# Fitting a nanobody to a bacterial antibiotic biosynthesis monooxygenase

Covering nonpolar surface usually favors binding, while burying a charge or a backbone carbonyl without a partner is costly. This site on a bacterial antibiotic biosynthesis monooxygenase poses both problems, because its helical, loop and strand segments mix greasy side chains with acidic ones. All structures and outcomes described here were computed, and none was measured.

Target: MAIVMVSDAGTDTVEQYDQIINQLDEAGYGNPQGRLSHTAALKDNGSYFVVDVWESAEDLERFAQVLVPLIEAVGGVAPDLKISPLHSMINGR

Starting nanobody: QVQLQESGGGLVQAGGSLRLSCAASGTISVLSKMGWYRQAPGKERELVAGISYTGRTNYADSVKGRFTISRDNAKNTVYLQMNSLKPEDTAVYYCAVKGFVPSSPSFWETYWGQGTQVTVSS

Predicted complex (target, then binder):
Amino acid sequence: MAIVMVSDAGTDTVEQYDQIINQLDEAGYGNPQGRLSHTAALKDNGSYFVVDVWESAEDLERFAQVLVPLIEAVGGVAPDLKISPLHSMINGR
Amino acid sequence: QVQLQESGGGLVQAGGSLRLSCAASGTISVLSKMGWYRQAPGKERELVAGISYTGRTNYADSVKGRFTISRDNAKNTVYLQMNSLKPEDTAVYYCAVKGFVPSSPSFWETYWGQGTQVTVSS
């Protein structure tokens, strides 16, 4: 079952986000299995939030095993996640 | 399935300290959160402290500065150091894990320990 995941980074910085993305790319996880989309948005406080669509919650959990240690390594804090079943996804052209 | 075993409760004089431990068995996702709740007689169970896998903590206002939560991920164990104890801290303390469970309809399950009694005498 596909899911939508929302993750608010609280006060973690966009620089920390960029470092995590770079480390994921270098480790071969730039395009993790089962992630259908990844969107990061800027917040007014200089932090960010993320909206992902995943093919399954199992794919998200597998990726988290790689991601969470990388968040810790850059001094970030794993955010609380909101996860819901995907109801509809409409892509732009 | 996660099973939780608390230890470290007991009787202590006001101003004293106790250290609670909670060992979790089974597989716990890196997305999980662990924490401590307490329930005094005739009162609702309340959050005392929580901690994420990466060490993000939160505390009830009534215990800030006196209690410290910590986590050993290698041992799947969470600790609560309780200093400057007061009679109003007397309660049964419960360990809890909010685990990410992909097969659950809500994606989250909360597991509770059996509780350990903490009694603070004046």

Numbering runs sequentially along each chain and follows no antibody scheme. In each round, a pair of nanobody mutations was made in the best design so far, called the parent.

## The three CDRs and their footholds

Round 1 combined L31V and F100W. In CDR1, L31 lay against target A64 and L81, while F100 in CDR3 covered target A57, E61 and I83. The pair appeared strongly unfavorable to predicted binding. The variant could not be placed reliably on the target, so contacts offered no explanation.

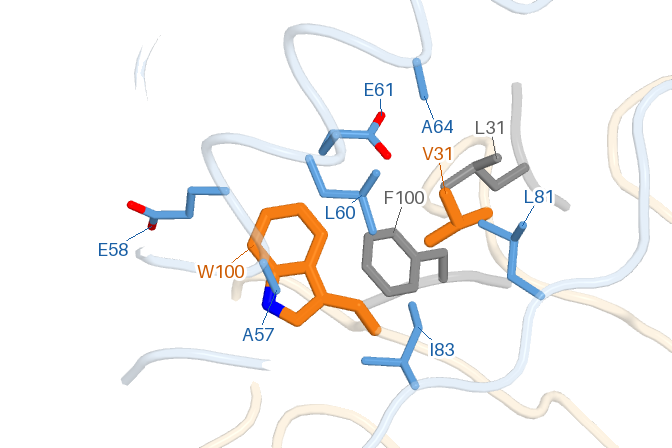
F100W and L31V near target A57, E61, A64, L81 and I83, with old side chains gray, new ones orange and target residues blue. Throughout, dashed lines are the polar contacts of just the one model drawn; only those that persist from model to model count as bonds in the text.

Round 2 made Y53F, where the tyrosine touched target V68, and F100V in the same CDR3 foothold. Predicted affinity turned out far lower. Neither new residue held a contact, and F107 lost target I3. Valine may have been too short to replace the ring, though Y53F could also have contributed.

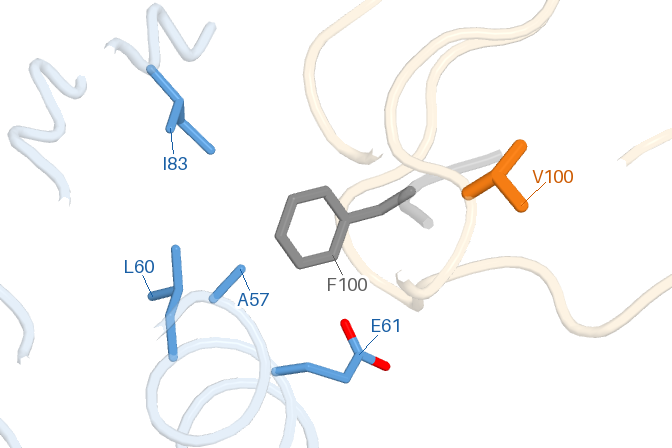
F100V beside target A57, L60, E61 and I83.

Round 3 brought S52K and R56G to CDR2, where S52 grazed target V77 and R56 rested on it. Relative to the parent, modelled affinity was raised, and both were kept. G56 gave up most of that contact, but K52 hydrogen-bonded to the target's A78 backbone and formed a salt bridge with D80. Lysine's reach and charge plausibly suited these two acceptors.

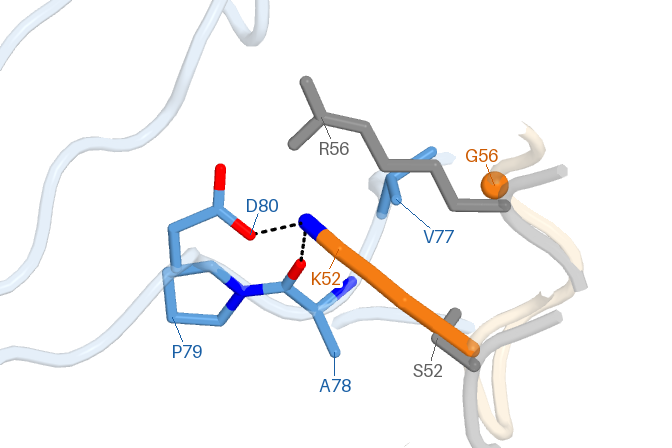
S52K and R56G beside target V77, A78, P79 and D80.

Round 4 tested V30F and L31P. V30 touched target A64, Q65 and V68, and L31 touched A64 and L81. The pair seemed very unfavorable to predicted binding. The nanobody repositioned: F30 reached target L60 and L81, P31 disengaged, and both K52 and T54 lost their hydrogen bonds to the A78 backbone. The new packing apparently could not repay those losses.

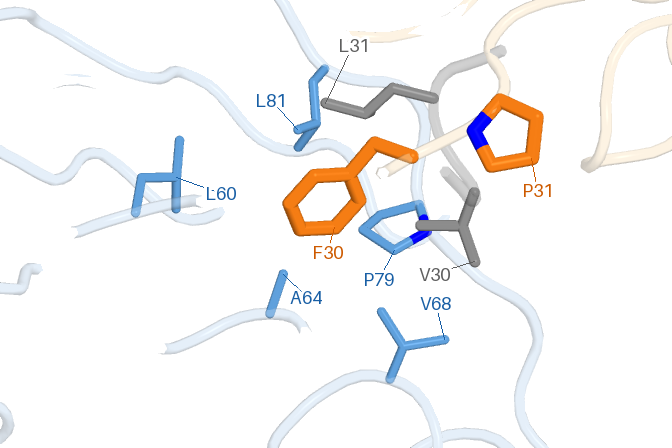
V30F and L31P near target L60, A64, V68, P79 and L81, with the old binder overlaid on the new pose.

Round 5 introduced T54I and S103K. T54 contacted target V77 and A78, bonding to the latter's backbone, while S103 skimmed E58. Computed affinity was essentially unchanged, so the parent stayed. I54 added target V68 and E72 and bonded to A78 through its own backbone, suggesting that the hydroxyl was dispensable. K103 remained peripheral.

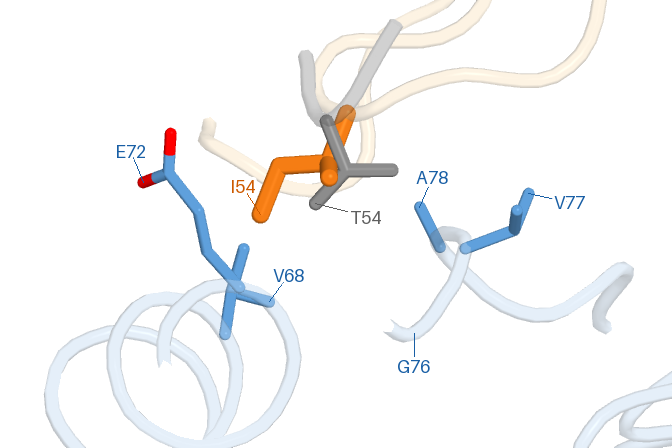
T54I among target V68, E72, V77 and A78.

Round 6 paired V30F, at the contact with target A64, Q65 and V68, with T54S beside V77 and A78. Predicted affinity was lowered. S54 preserved the threonine's contacts, while F30 traded target A64 for P69. The ring may have fitted the helix less well than valine did.

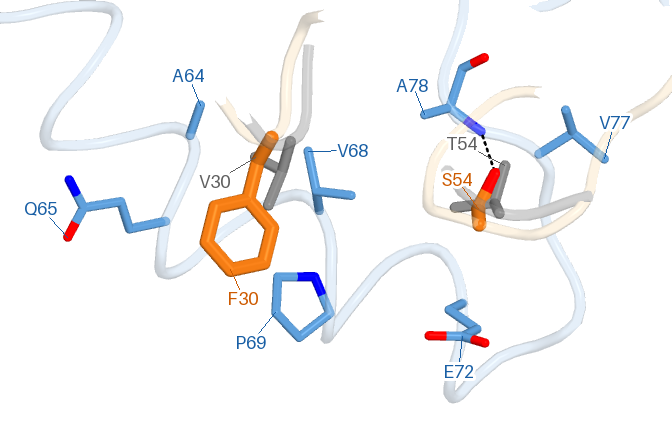
T54S and V30F near target A64, Q65, V68, P69, V77 and A78.

Round 7 joined V30F, at that same helical contact, to F100R, whose phenylalanine covered target A57, L60, E61 and I83. The combination looked strongly unfavorable to modelled binding. No dependable pose emerged. Despite the nearby glutamate, a charge may have been ill suited to this mostly nonpolar patch.

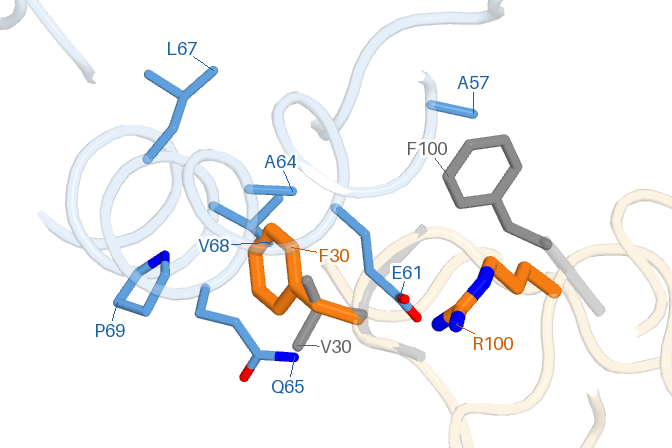
F100R and V30F near target A57, E61, A64, Q65 and V68, with the variant overlaid on the parent's pose.

## The target's helical face and adjoining loop

Round 8 made L31F and T54V, replacing residues that touched target A64 and L81, and V77 and A78, respectively. Predicted affinity came out higher, and this became the parent. F31 extended to target L60 and V68, while V54 met V68 and E72 and made a backbone bond with A78. Nanobody W108 also reached target L81. Fuller nonpolar coverage probably helped, although neither mutation was tested alone.

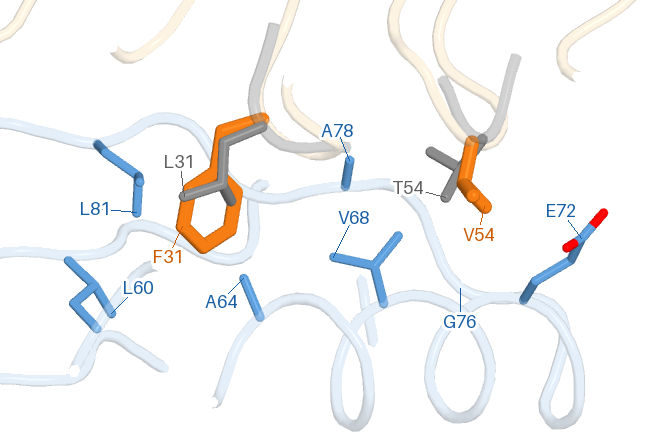
T54V and L31F among target L60, A64, V68, E72, A78 and L81.

Round 9 tried K52L and P102N. K52 bonded to target A78 and D80, and P102 sat against A57, E58 and E61. Computed affinity fell steeply. The variant's position was too uncertain to read contacts from, but leucine could not have made either of lysine's polar bonds.

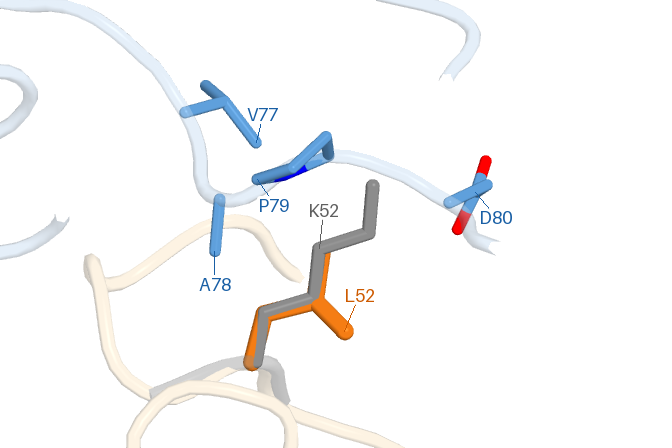
K52L near target V77, A78, P79 and D80, with the variant overlaid on the parent's pose.

Round 10 replaced two glycines with G55R and G99D. G55 brushed target V77, and G99 had no consistent partner. The pair seemed favorable to predicted binding and was carried forward. R55 lay against target G75 and hydrogen-bonded to the E72 and G76 backbones, which may have outweighed V54's loss of V68. Arginine can donate to several carbonyls at once. D99 stayed out of contact, leaving its contribution unexplained.

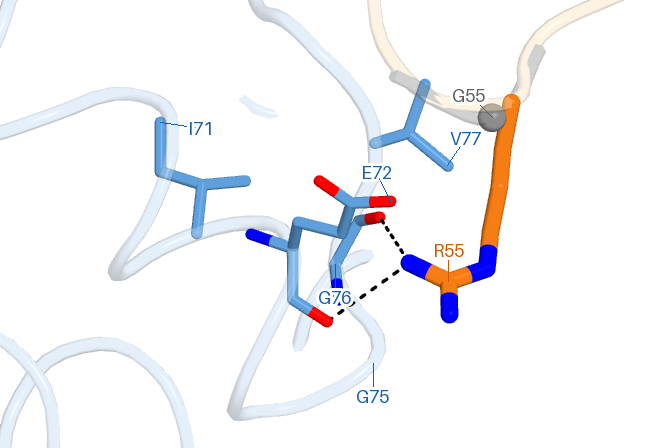
G55R beside target E72, G75, G76 and V77.

Round 11 combined S29I and P102S. S29 grazed target E61, and P102 touched A57, E58 and E61. Modelled affinity turned out lower. I29 now leaned on E61 and S102 hydrogen-bonded to it, so the contacts did not explain the decline. Proline's rigidity may have been missed.

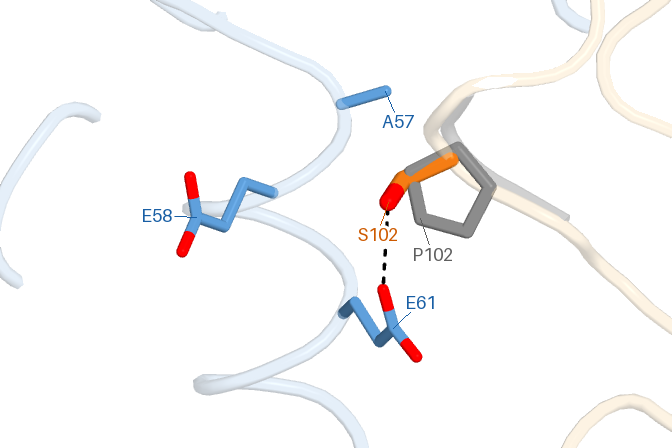
P102S beside target A57, E58 and E61.

Round 12 made V30W, at the contact with target A64 and V68, and F100V, over A57, L60, E61 and I83. Expected affinity was greatly lowered. The model found no convincing placement. Excess bulk at position 30, too little at 100, or both could have been responsible.

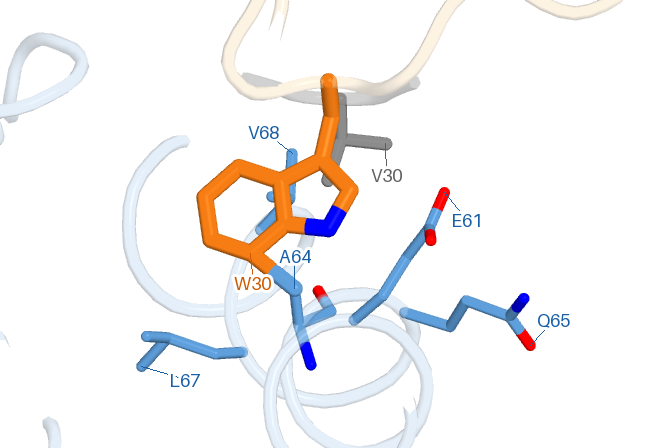
V30W near target E61, A64, Q65 and V68.

## The target's strand and its flanks

Round 13 paired K52E, reversing the charge that faced target A78 and D80, with F100V in the patch between A57 and I83. The pair appeared highly unfavorable to predicted binding. In a displaced pose, E52 formed a salt bridge with target K82 but sat close to the like-charged D80. V100 retained only I83, and V30 and F31 left A64. Repulsion and lost packing probably both mattered.

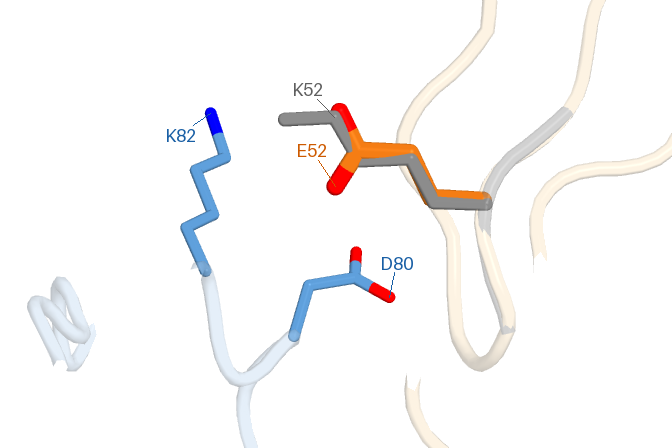
K52E near target D80 and K82, with the old binder overlaid on the new pose.

Round 14 tested V30G and F107Y. V30 touched target A64 and V68, while F107 spanned M1, I3, A57 and I83 through P85. Computed affinity remained about the same, and the parent was retained. G30 made only glancing contact, and Y107 kept everything except M1. Unless the effects cancelled, valine contributed little and the extra hydroxyl was tolerated.

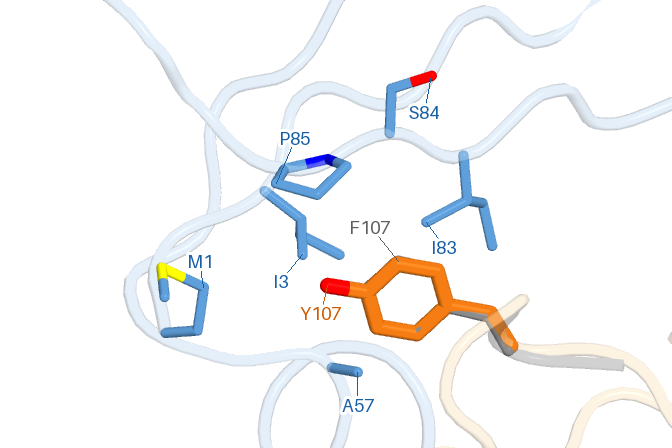
F107Y among target M1, I3, A57, I83, S84 and P85.

Round 15 introduced R55K and G56F. R55 bonded to the target's E72 and G76 backbones, and G56 skimmed V77. Predicted affinity dropped sharply. F56 settled against V77, but K55 disengaged and V54 lost its backbone bond to A78. Lysine may have failed to mimic arginine's branched donor group, or the new ring may have disturbed CDR2.

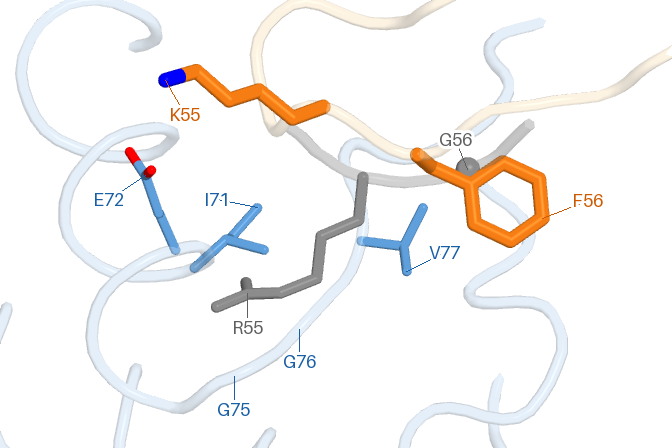
R55K and G56F near target E72, G75, G76 and V77.

Round 16 combined V54R, where valine touched target E72 and A78, with F107Y, at the contact with I3 and I83 through P85. This seemed unfavorable to modelled binding. R54 gained a salt bridge with E72 but lost the A78 bond, and R55 released G76. Y107 behaved as before, making V54R the likelier cause: an exposed ion pair may not have repaid the lost backbone bonds.

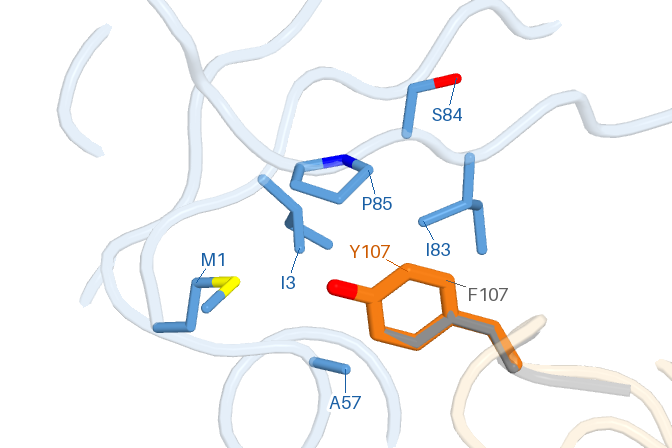
F107Y beside target I3, A57, I83, S84 and P85.

Round 17 made K52M, at the link to target A78 and D80, and P102F, beside A57, E58 and E61. Predicted affinity came out lower. F102 kept proline's partners, although F100 lost target L60 and F31 lost V68. M52 still touched A78 and D80 but bonded to neither, suggesting that length could not substitute for charge.

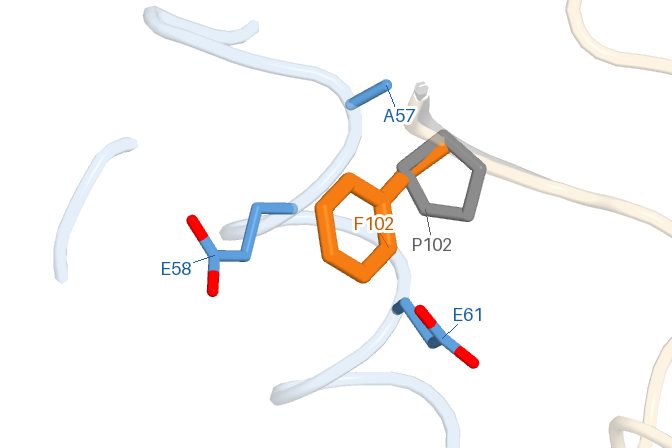
P102F beside target A57, E58 and E61.

Round 18 tried S29Y, where serine brushed target E61, with K52H, where lysine held A78 and D80. Computed affinity was lowered substantially. Y29 met E61, but H52 lost contact, as did the salt bridge from nanobody K33 to D80 and the V54 bond to A78. Shorter and usually neutral, histidine probably could not support this network.

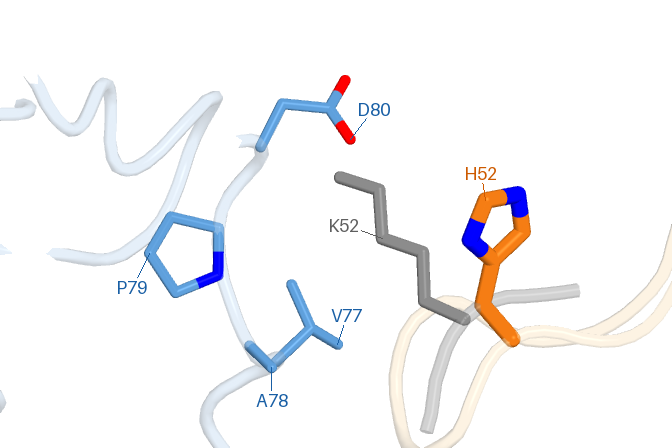
K52H near target V77, A78, P79 and D80.

Round 19 paired F31Y with V54L. F31 covered target L60, A64, V68 and L81, and V54 touched E72 and A78. The pair appeared unfavorable to predicted binding. Y31 exchanged V68 for P79, and L54 added I71, but R55 lost its E72 bond. Slight enlargements may have upset an already close fit.

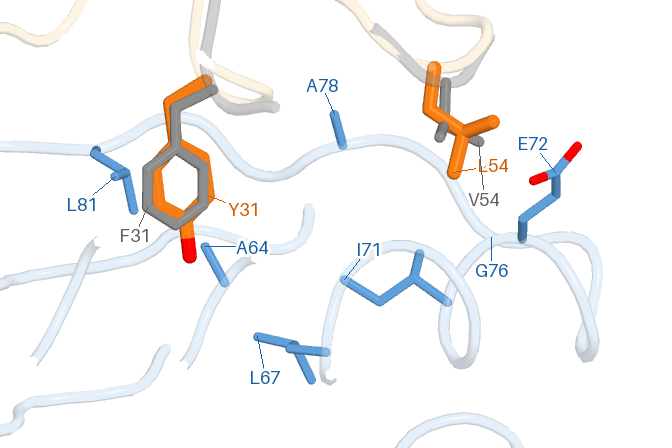
F31Y and V54L near target A64, I71, E72, A78 and L81.

## The whole interface

The best design came from round 10 and carried L31F, S52K, T54V, G55R, R56G and G99D. Its interface was modelled with confidence, and it was predicted to bind far better than the starting nanobody.

Final sequence: QVQLQESGGGLVQAGGSLRLSCAASGTISVFSKMGWYRQAPGKERELVAGIKYVRGTNYADSVKGRFTISRDNAKNTVYLQMNSLKPEDTAVYYCAVKDFVPSSPSFWETYWGQGTQVTVSS

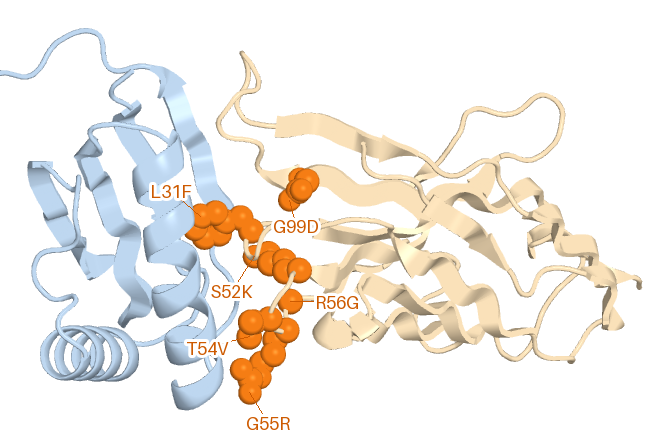
The final complex, with the target pale blue, the nanobody pale orange and mutated side chains shown as orange spheres.

Because mutations came in pairs, preferences at single positions remained inferences. The predictions favored aromatic coverage of the target's nonpolar surface: F31 over L60, A64, V68 and L81, F100 between A57 and I83, and F107, or perhaps tyrosine, over I3 and I83 through P85. Nanobody Y53, P102 and W108 supplied supporting contacts.

They also favored positive side chains with suitable partners: K33 and K52 at target D80, with K52 also reaching the A78 backbone, and R55 at the E72 and G76 backbones. Between them, a compact residue such as V54, accompanied by G56, preserved the backbone bond to target A78.

Predicted binding suffered in every variant that replaced K52, F100 or P102, or put a ring at position 30. The predictions argued against such changes, and against adding side-chain contacts at the expense of hydrogen bonds to the target's backbone.